# A helical minibinder against an MmcQ/YjbR family protein

The starting design is a 78-residue minibinder that sets three helices against a patch of loop and helix on its target, an MmcQ/YjbR family DNA-binding protein from Bacteroidota.

Target sequence: MDVFYSPYLNFLRQTVEHLPAVTEKLCFETPAFYVNDKLFARIREDGETLVINTEERDKWIEEDPDTFYITDHYLKSKYMLISLSSVKQVTLKELLTRAWKNRAPKKLLKLFEENNE

Starting design: RPMTEAELEALFDRLMASDISGELRAQLEALQAEFRAAVERVFLELGLEEGQAAAREIVKEYRERFLRFARENGLDVQ

Here is the predicted structure of the unmutated complex.
């Protein structure tokens, strides 16, 4: 099998390592991160673009449209695209944590927030 | 005008798709694997911001090595 390649993949795995109950499996043949069988982030086939669940994409796109954007495919969804070549590390970690929180079951989210108060 | 990692990967793919010997293909695959490992290492060791700057230099180096390999073996990459 031709193996998917991204220089960011192991960095992303390390970044989400502290989030409970994350599983990794393929979505549209590229690696994707799930919690409770719900997608919260996946890397696209170019190996440089992250698709991420978010509630506040208009804010991010307004601040940096070269890094944060959507295409017509995502217009009516709760997902945003991130250019991994230009995003700041602290911002990426924040967005991954928020995406996980948006998809995590309430019991798991409550436990996570109590441990990080 | 720096070339991205993806643009260099496209050059590798184009040459590997051409009618070249298995020996040359294996050497290109080894060069590509070395490039990929170097880029991944800088992101893991330096983080995103410094890793991105280092990756741009790695791409520049491996593009030069790729083009030299092609010229030395009479391969057309244009």

The binder's first helix lies by target Tyr5 and Glu48. Its second runs across target Tyr5, Pro7, Tyr8 and Asn10. Its third reaches target Tyr8 and Phe11 and hydrogen-bonds to the backbone of the stretch from Leu84 to Gln89.

All structures and binding effects here are computed, not measured. Each design is compared with its parent, the best design up to that point.

## The aromatic patch and the supporting helices

The first edit is Leu48→Thr, on the binder's third helix, where the leucine rests against target Tyr8, Phe11, Val87 and Gln89 and has a backbone hydrogen bond with Gln89. For this variant, we'd expect weaker binding than the parent's. No reliable pose emerges, but threonine is short and partly polar, and probably covers this largely hydrophobic patch poorly. The parent stands.

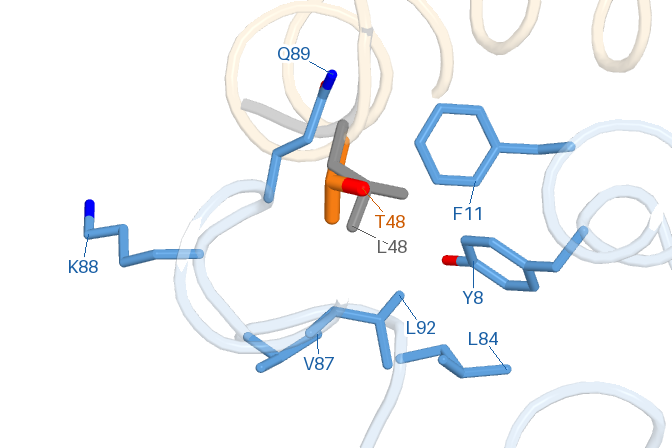
Leu48→Thr overlaid on the parent's pose, with the old side chain gray, the new one orange, and target Tyr8, Phe11, Val87 and Gln89 among the residues in blue. Here and below, any dashes link polar atoms that lie close in one sampled model; a bond that most other predictions lack is treated as absent in the text.

Met16→Arg changes a first-helix residue that has no consistent contact with the target. Predicted binding strength is far higher than for the parent, and this design becomes the new parent. The arginine makes no lasting contact either. Elsewhere, binder Glu5 now leans on target Tyr8, and binder Leu48 loses its backbone hydrogen bond with Gln89. These small shifts don't explain so large a gain.

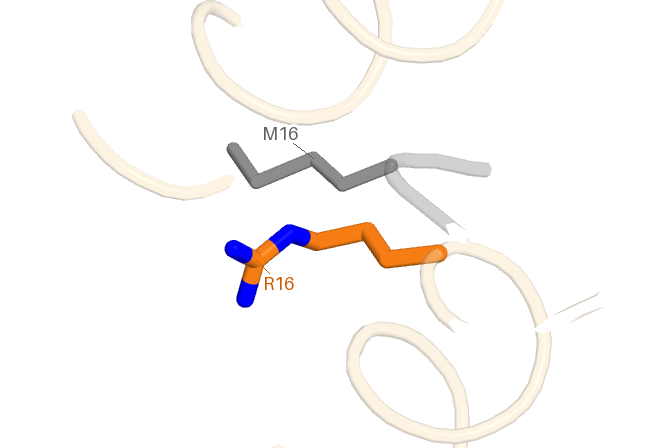
Met16→Arg, with no target residue near enough to be drawn.

Phe43→Asp replaces a second-helix ring that lies against target Pro7 and Tyr8. Computed affinity after the edit is greatly reduced, and the binder cannot be placed with confidence. Proline and tyrosine offer ring faces to pack against, so a carboxylate here would likely pay for shedding water and get little back.

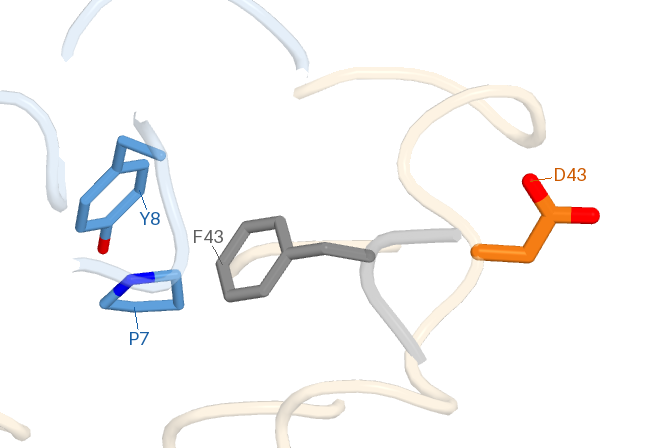
Phe43→Asp overlaid on the parent's pose, beside target Pro7 and Tyr8.

Back on the first helix, Glu9→Thr alters a side chain that rests on target Tyr5. We'd expect this variant to bind far more weakly than the parent. The threonine only grazes Tyr5, and binder Thr4 stops packing against target Glu48. Some contacts return, between binder Glu40 and target Asn10 and between binder Leu48 and target Val87 and Gln89, without making up the difference. Threonine may simply lack the reach to cover the tyrosine.

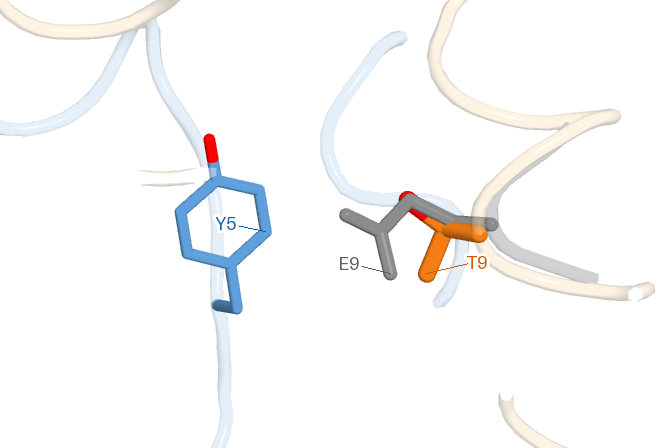
Glu9→Thr beside target Tyr5.

## The target backbone from Leu84 to Gln89

Gln52→Ile is on the third helix, where the glutamine hydrogen-bonds to the backbone of target Leu84 and Val87 and lies against Ser85 and Ser86. Modelled binding strength is far lower than for the parent, with no dependable pose. An amide can both donate and accept hydrogen bonds, which suits an exposed loop backbone. Isoleucine's side chain can do neither, and that is the likely cost.

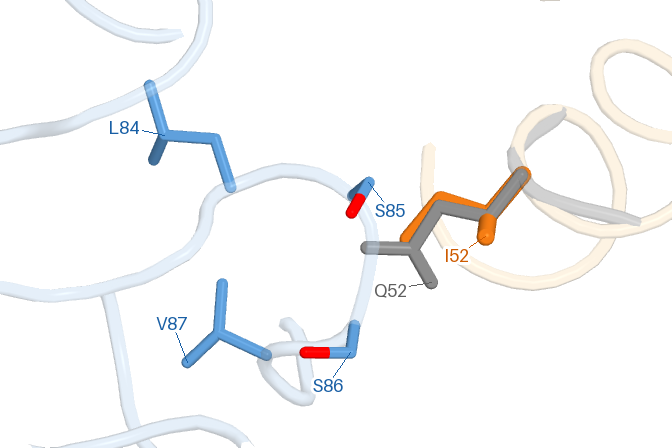
Gln52→Ile overlaid on the parent's pose, with target Leu84, Ser85, Ser86 and Val87.

A turn away, Glu49→Trp replaces a binder residue that touches target Lys88 and Gln89 and hydrogen-bonds to the Gln89 backbone. Predicted affinity drops sharply, and the binder's placement becomes uncertain. A carboxylate is a good partner for a backbone NH where a loop runs into a helix, as the target's does here. The indole cannot take that role and may also be too bulky.

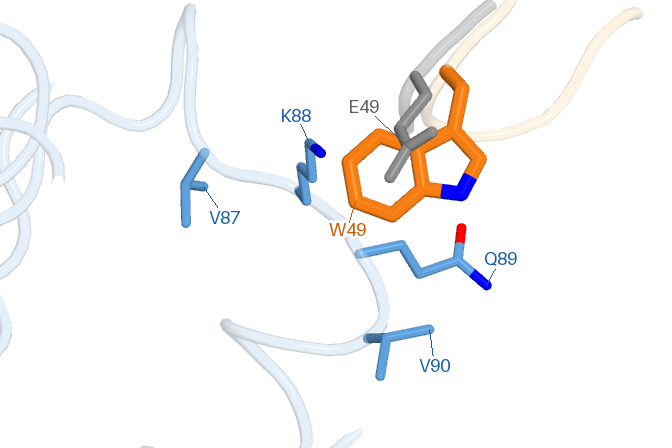
Glu49→Trp overlaid on the parent's pose, with target Val87, Lys88, Gln89 and Val90.

## The target's acidic loop and N-terminal segment

Ala6→Gln lengthens a first-helix residue that sits against target Glu48 and shares a backbone hydrogen bond with it. For this variant, we'd expect binding on par with the parent's, and the edit is not carried forward. The glutamine still touches Glu48, but the hydrogen bond goes, as does binder Thr4's hold on that residue. Binder Glu5 trades its hydrogen bond to target Tyr8 for one to Tyr5 and contact with Pro7, while binder Glu40 bonds to target Asn10. The gains and losses appear to cancel.

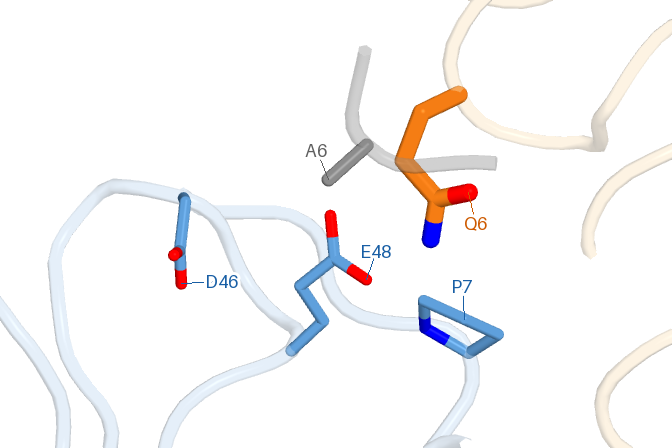
Ala6→Gln with target Pro7, Asp46 and Glu48.

Glu40→Lys reverses a charge on the second helix, where the parent's glutamate lies against target Tyr5. Computed binding strength comes out far below the parent's, and there is no trustworthy pose to inspect. Lysine also has a long aliphatic stem to offer the ring, so packing alone doesn't explain this. The charge, or the ability to accept a hydrogen bond, may matter.

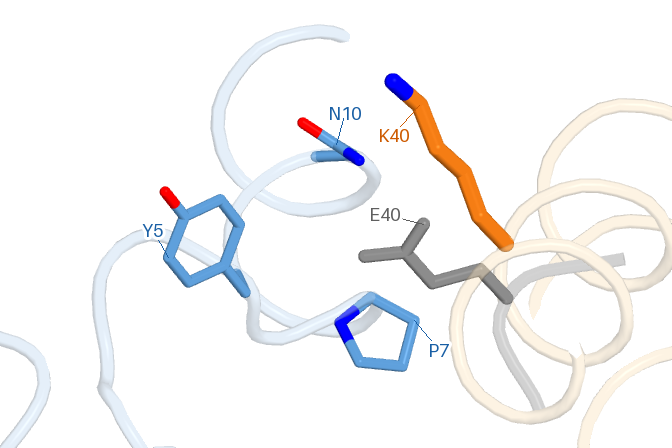
Glu40→Lys with target Tyr5, Pro7 and Asn10.

## Around target Gln89 and Tyr8

Glu49→Tyr returns to the binder glutamate that lies along target Lys88 and Gln89 and bonds to the latter's backbone. Affinity after this edit is predicted to be much reduced, again without a settled pose. Tyrosine is smaller than tryptophan and carries a hydroxyl, but that group, at the far end of a rigid ring, probably cannot stand in for the carboxylate.

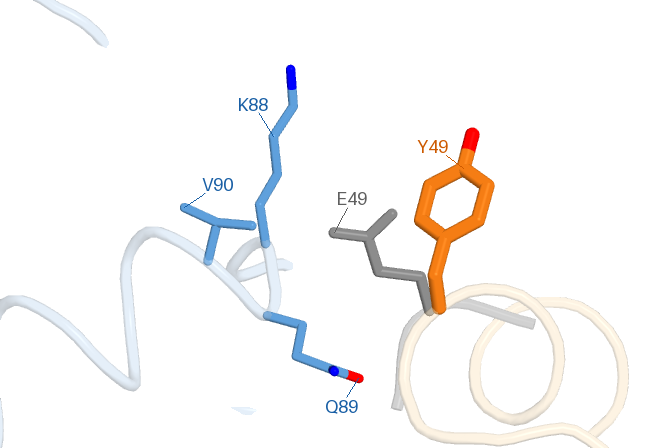
Glu49→Tyr overlaid on the parent's pose, with target Lys88, Gln89 and Val90.

Next door, Leu48→Phe changes the binder leucine that, in this parent, touches target Tyr8, Phe11 and Gln89. We'd expect far stronger binding than the parent's, and this design, carrying Met16→Arg + Leu48→Phe, becomes the parent. The ring keeps the leucine's partners and also reaches target Val87 and Leu92. Binder Arg56 gains a hydrogen bond to the target's Ser85 backbone and binder Glu5 a backbone hydrogen bond with target Glu48, while binder Gln52 comes off target Ser86. The likely reason is that the larger, flat side chain fills a hydrophobic pocket that leucine only partly occupies.

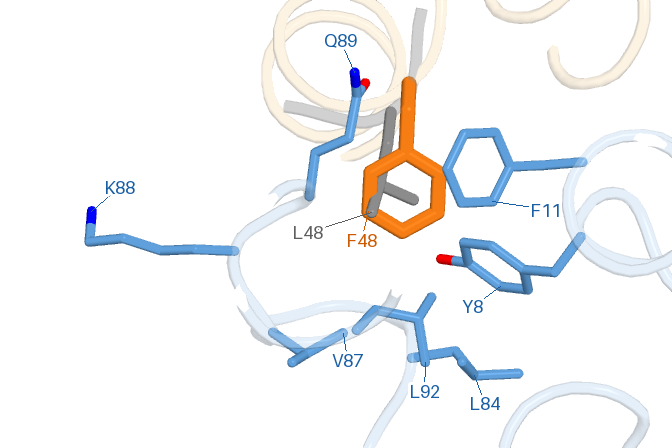
Leu48→Phe among target Tyr8, Phe11, Val87, Gln89 and Leu92.

Phe43→Leu puts an aliphatic side chain in place of the binder ring on target Pro7 and Tyr8. Modelled binding strength seems lower than for the parent. Leucine touches the same residues, and binder Glu40 adds a hydrogen bond to target Tyr5. However, binder Phe48 no longer reaches target Leu92, and binder Glu5 loses its backbone bond with target Glu48. Hydrophobicity seems enough to preserve the local contact, while the broader ring may seat the whole binder better.

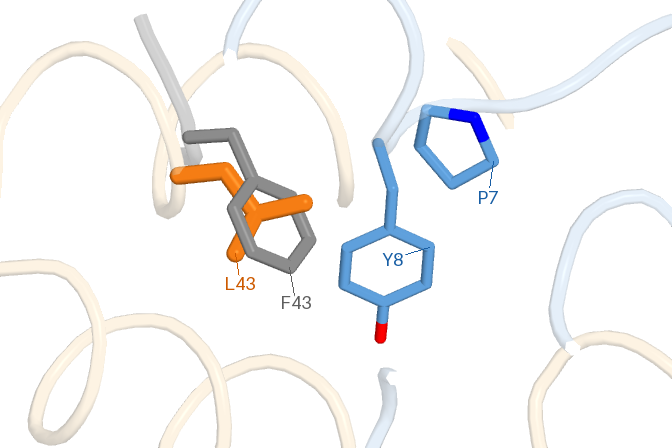
Phe43→Leu beside target Pro7 and Tyr8.

Glu49→Asp shortens the binder acid that now rests on target Gln89 and bonds to its backbone. Predicted affinity is essentially unchanged, so the parent keeps its glutamate. Aspartate preserves the hydrogen bond and touches both Lys88 and Gln89. Binder Arg16 forms a salt bridge with target Asp2, although binder Asp13 comes close to that same negative charge. At target Tyr5, binder Glu40 gains a hydrogen bond and Arg36 loses one. Set beside the aromatic variants, this suggests that the carboxylate matters more at position 49 than its exact reach.

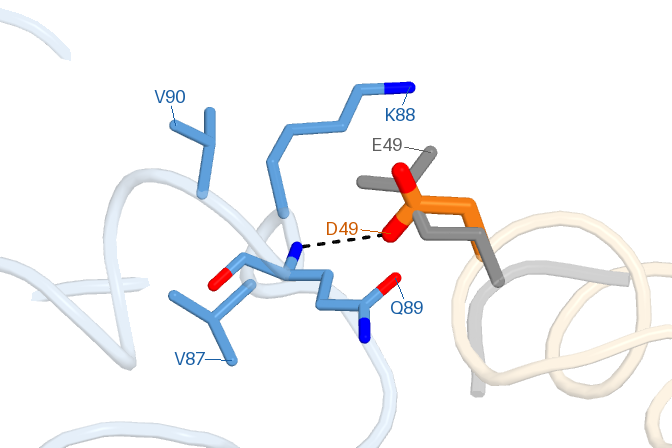
Glu49→Asp with target Val87, Lys88, Gln89 and Val90.

## The pocket lined by target Phe11 and Leu92

Phe48→Asn puts a small amide where the binder's ring contacts target Tyr8, Phe11, Val87, Gln89 and Leu92. For this variant, we'd expect weaker binding than the parent's. The binder adopts a different pose, with Asn48 against target Tyr34 and making backbone hydrogen bonds with target Asp37. Presumably asparagine offers the pocket too little to hold the binder there.

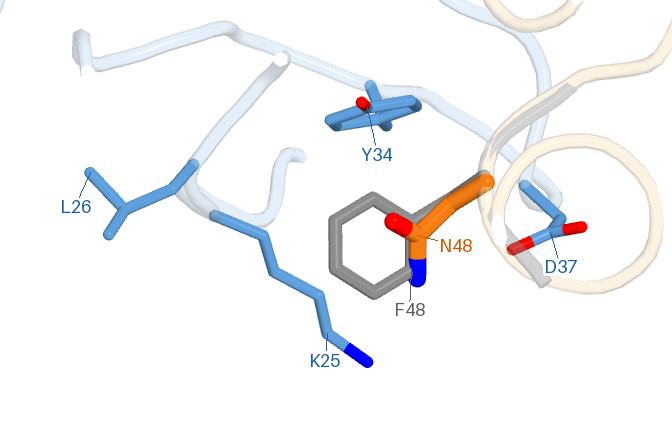
Phe48→Asn with the parent overlaid on the variant's pose, near target Lys25, Leu26, Tyr34 and Asp37.

Phe48→Tyr adds a hydroxyl to the same ring, in the same pocket. Computed binding strength is lower than for the parent. Tyrosine keeps all of phenylalanine's partners and adds a hydrogen bond to the backbone of target Leu84, and binder Phe43 now touches target Phe11. The contacts alone therefore don't account for the loss. Burying the hydroxyl may cost more than its hydrogen bond repays.

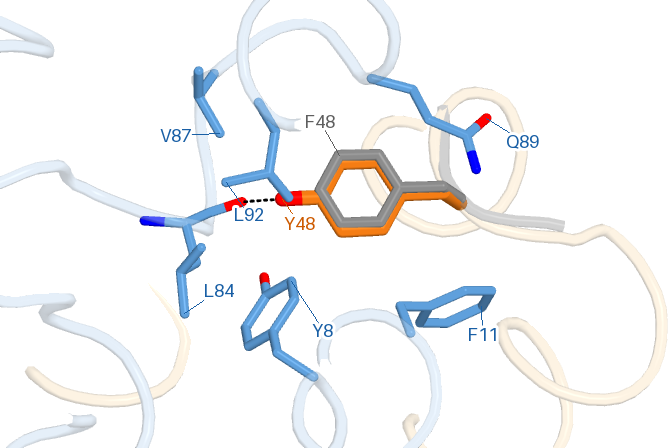
Phe48→Tyr among target Tyr8, Phe11, Leu84, Val87, Gln89 and Leu92.

Phe48→Val exchanges the ring that reaches from target Tyr8 to Leu92 for a branched aliphatic group. Expected affinity after the edit is greatly reduced, and no convincing pose is found. Being nonpolar is apparently not enough. Like the similarly shaped threonine, valine is probably too short for the pocket, and its branching near the backbone is less comfortable in a helix.

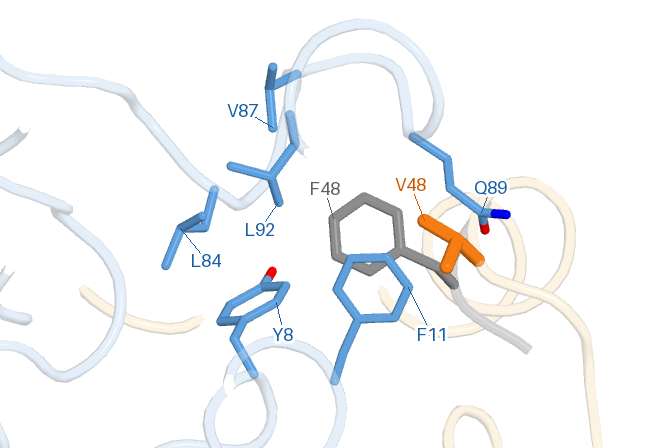
Phe48→Val overlaid on the parent's pose, with target Tyr8, Phe11, Val87, Gln89 and Leu92.

## The surface at target Pro7 and Tyr8

Glu5→Lys reverses a charge on the first helix. The glutamate hydrogen-bonds to target Tyr8 and has a backbone bond with target Glu48, whose like charge lies close by. We'd expect this variant to bind far more weakly than the parent. The lysine lies against target Tyr5 and Pro7, keeps neither hydrogen bond and forms no salt bridge with Glu48. Those bonds seem to be worth more than relief from the repulsion.

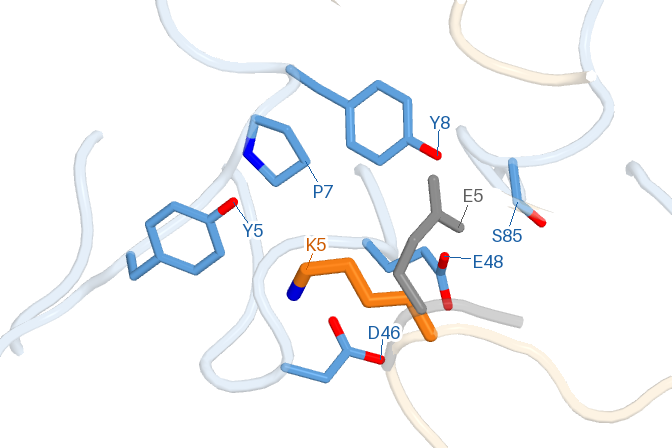
Glu5→Lys with target Tyr5, Pro7, Tyr8 and Glu48.

Phe43→Lys places a long, flexible side chain where the binder's ring covers target Pro7 and Tyr8. Predicted binding strength is far lower than for the parent, and the pose is undetermined. With either charge faring very poorly here and leucine costing less, this surface appears to call for a nonpolar partner, preferably an aromatic one.

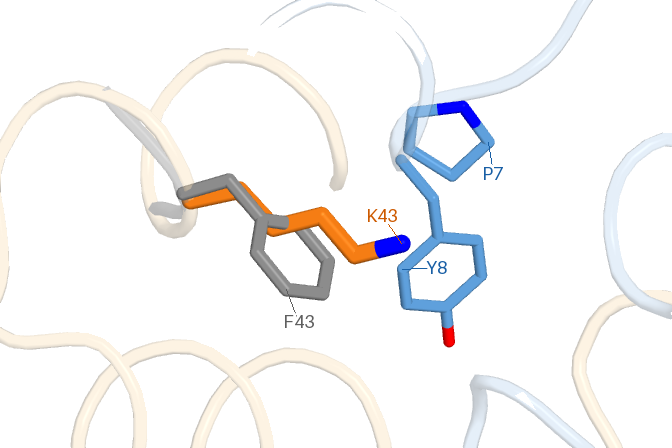
Phe43→Lys overlaid on the parent's pose, beside target Pro7 and Tyr8.

## The whole interface

The best design overall carries Met16→Arg + Leu48→Phe. It is predicted to bind far more strongly than the starting design, and its interface is modelled with confidence.

Final design: RPMTEAELEALFDRLRASDISGELRAQLEALQAEFRAAVERVFLELGFEEGQAAAREIVKEYRERFLRFARENGLDVQ

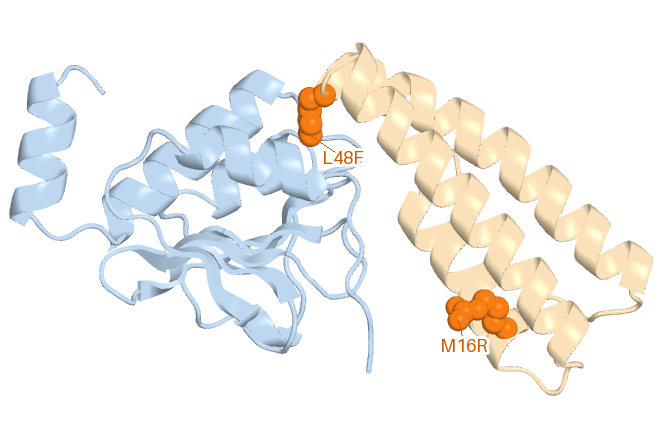
The final complex, with the target pale blue, the binder pale orange and the side chains changed by Met16→Arg + Leu48→Phe as orange spheres.

The predictions favor a binder with a hydrophobic centre built from phenylalanines: Phe48 in the pocket formed by target Tyr8, Phe11, Val87, Gln89 and Leu92, and Phe43 over target Pro7 and Tyr8. They disfavor smaller or more polar side chains at 48, even tyrosine, and charge of either sign at 43.

Around that centre, they favor polar side chains that meet the target's backbone: glutamate or aspartate at binder position 49 for target Gln89, and glutamine at 52 for the loop from Leu84 to Val87, with binder Arg56 alongside. Bulky aromatics at 49 and isoleucine at 52 are the things to avoid.

Toward the target's N-terminus, the predictions prefer glutamate to lysine at binder positions 5 and 40, even with a target acid close to position 5, and glutamate to threonine at 9. Position 6 accepts alanine or glutamine. Arginine is strongly favored over methionine at 16, although it has no steady contact with the target in the final design.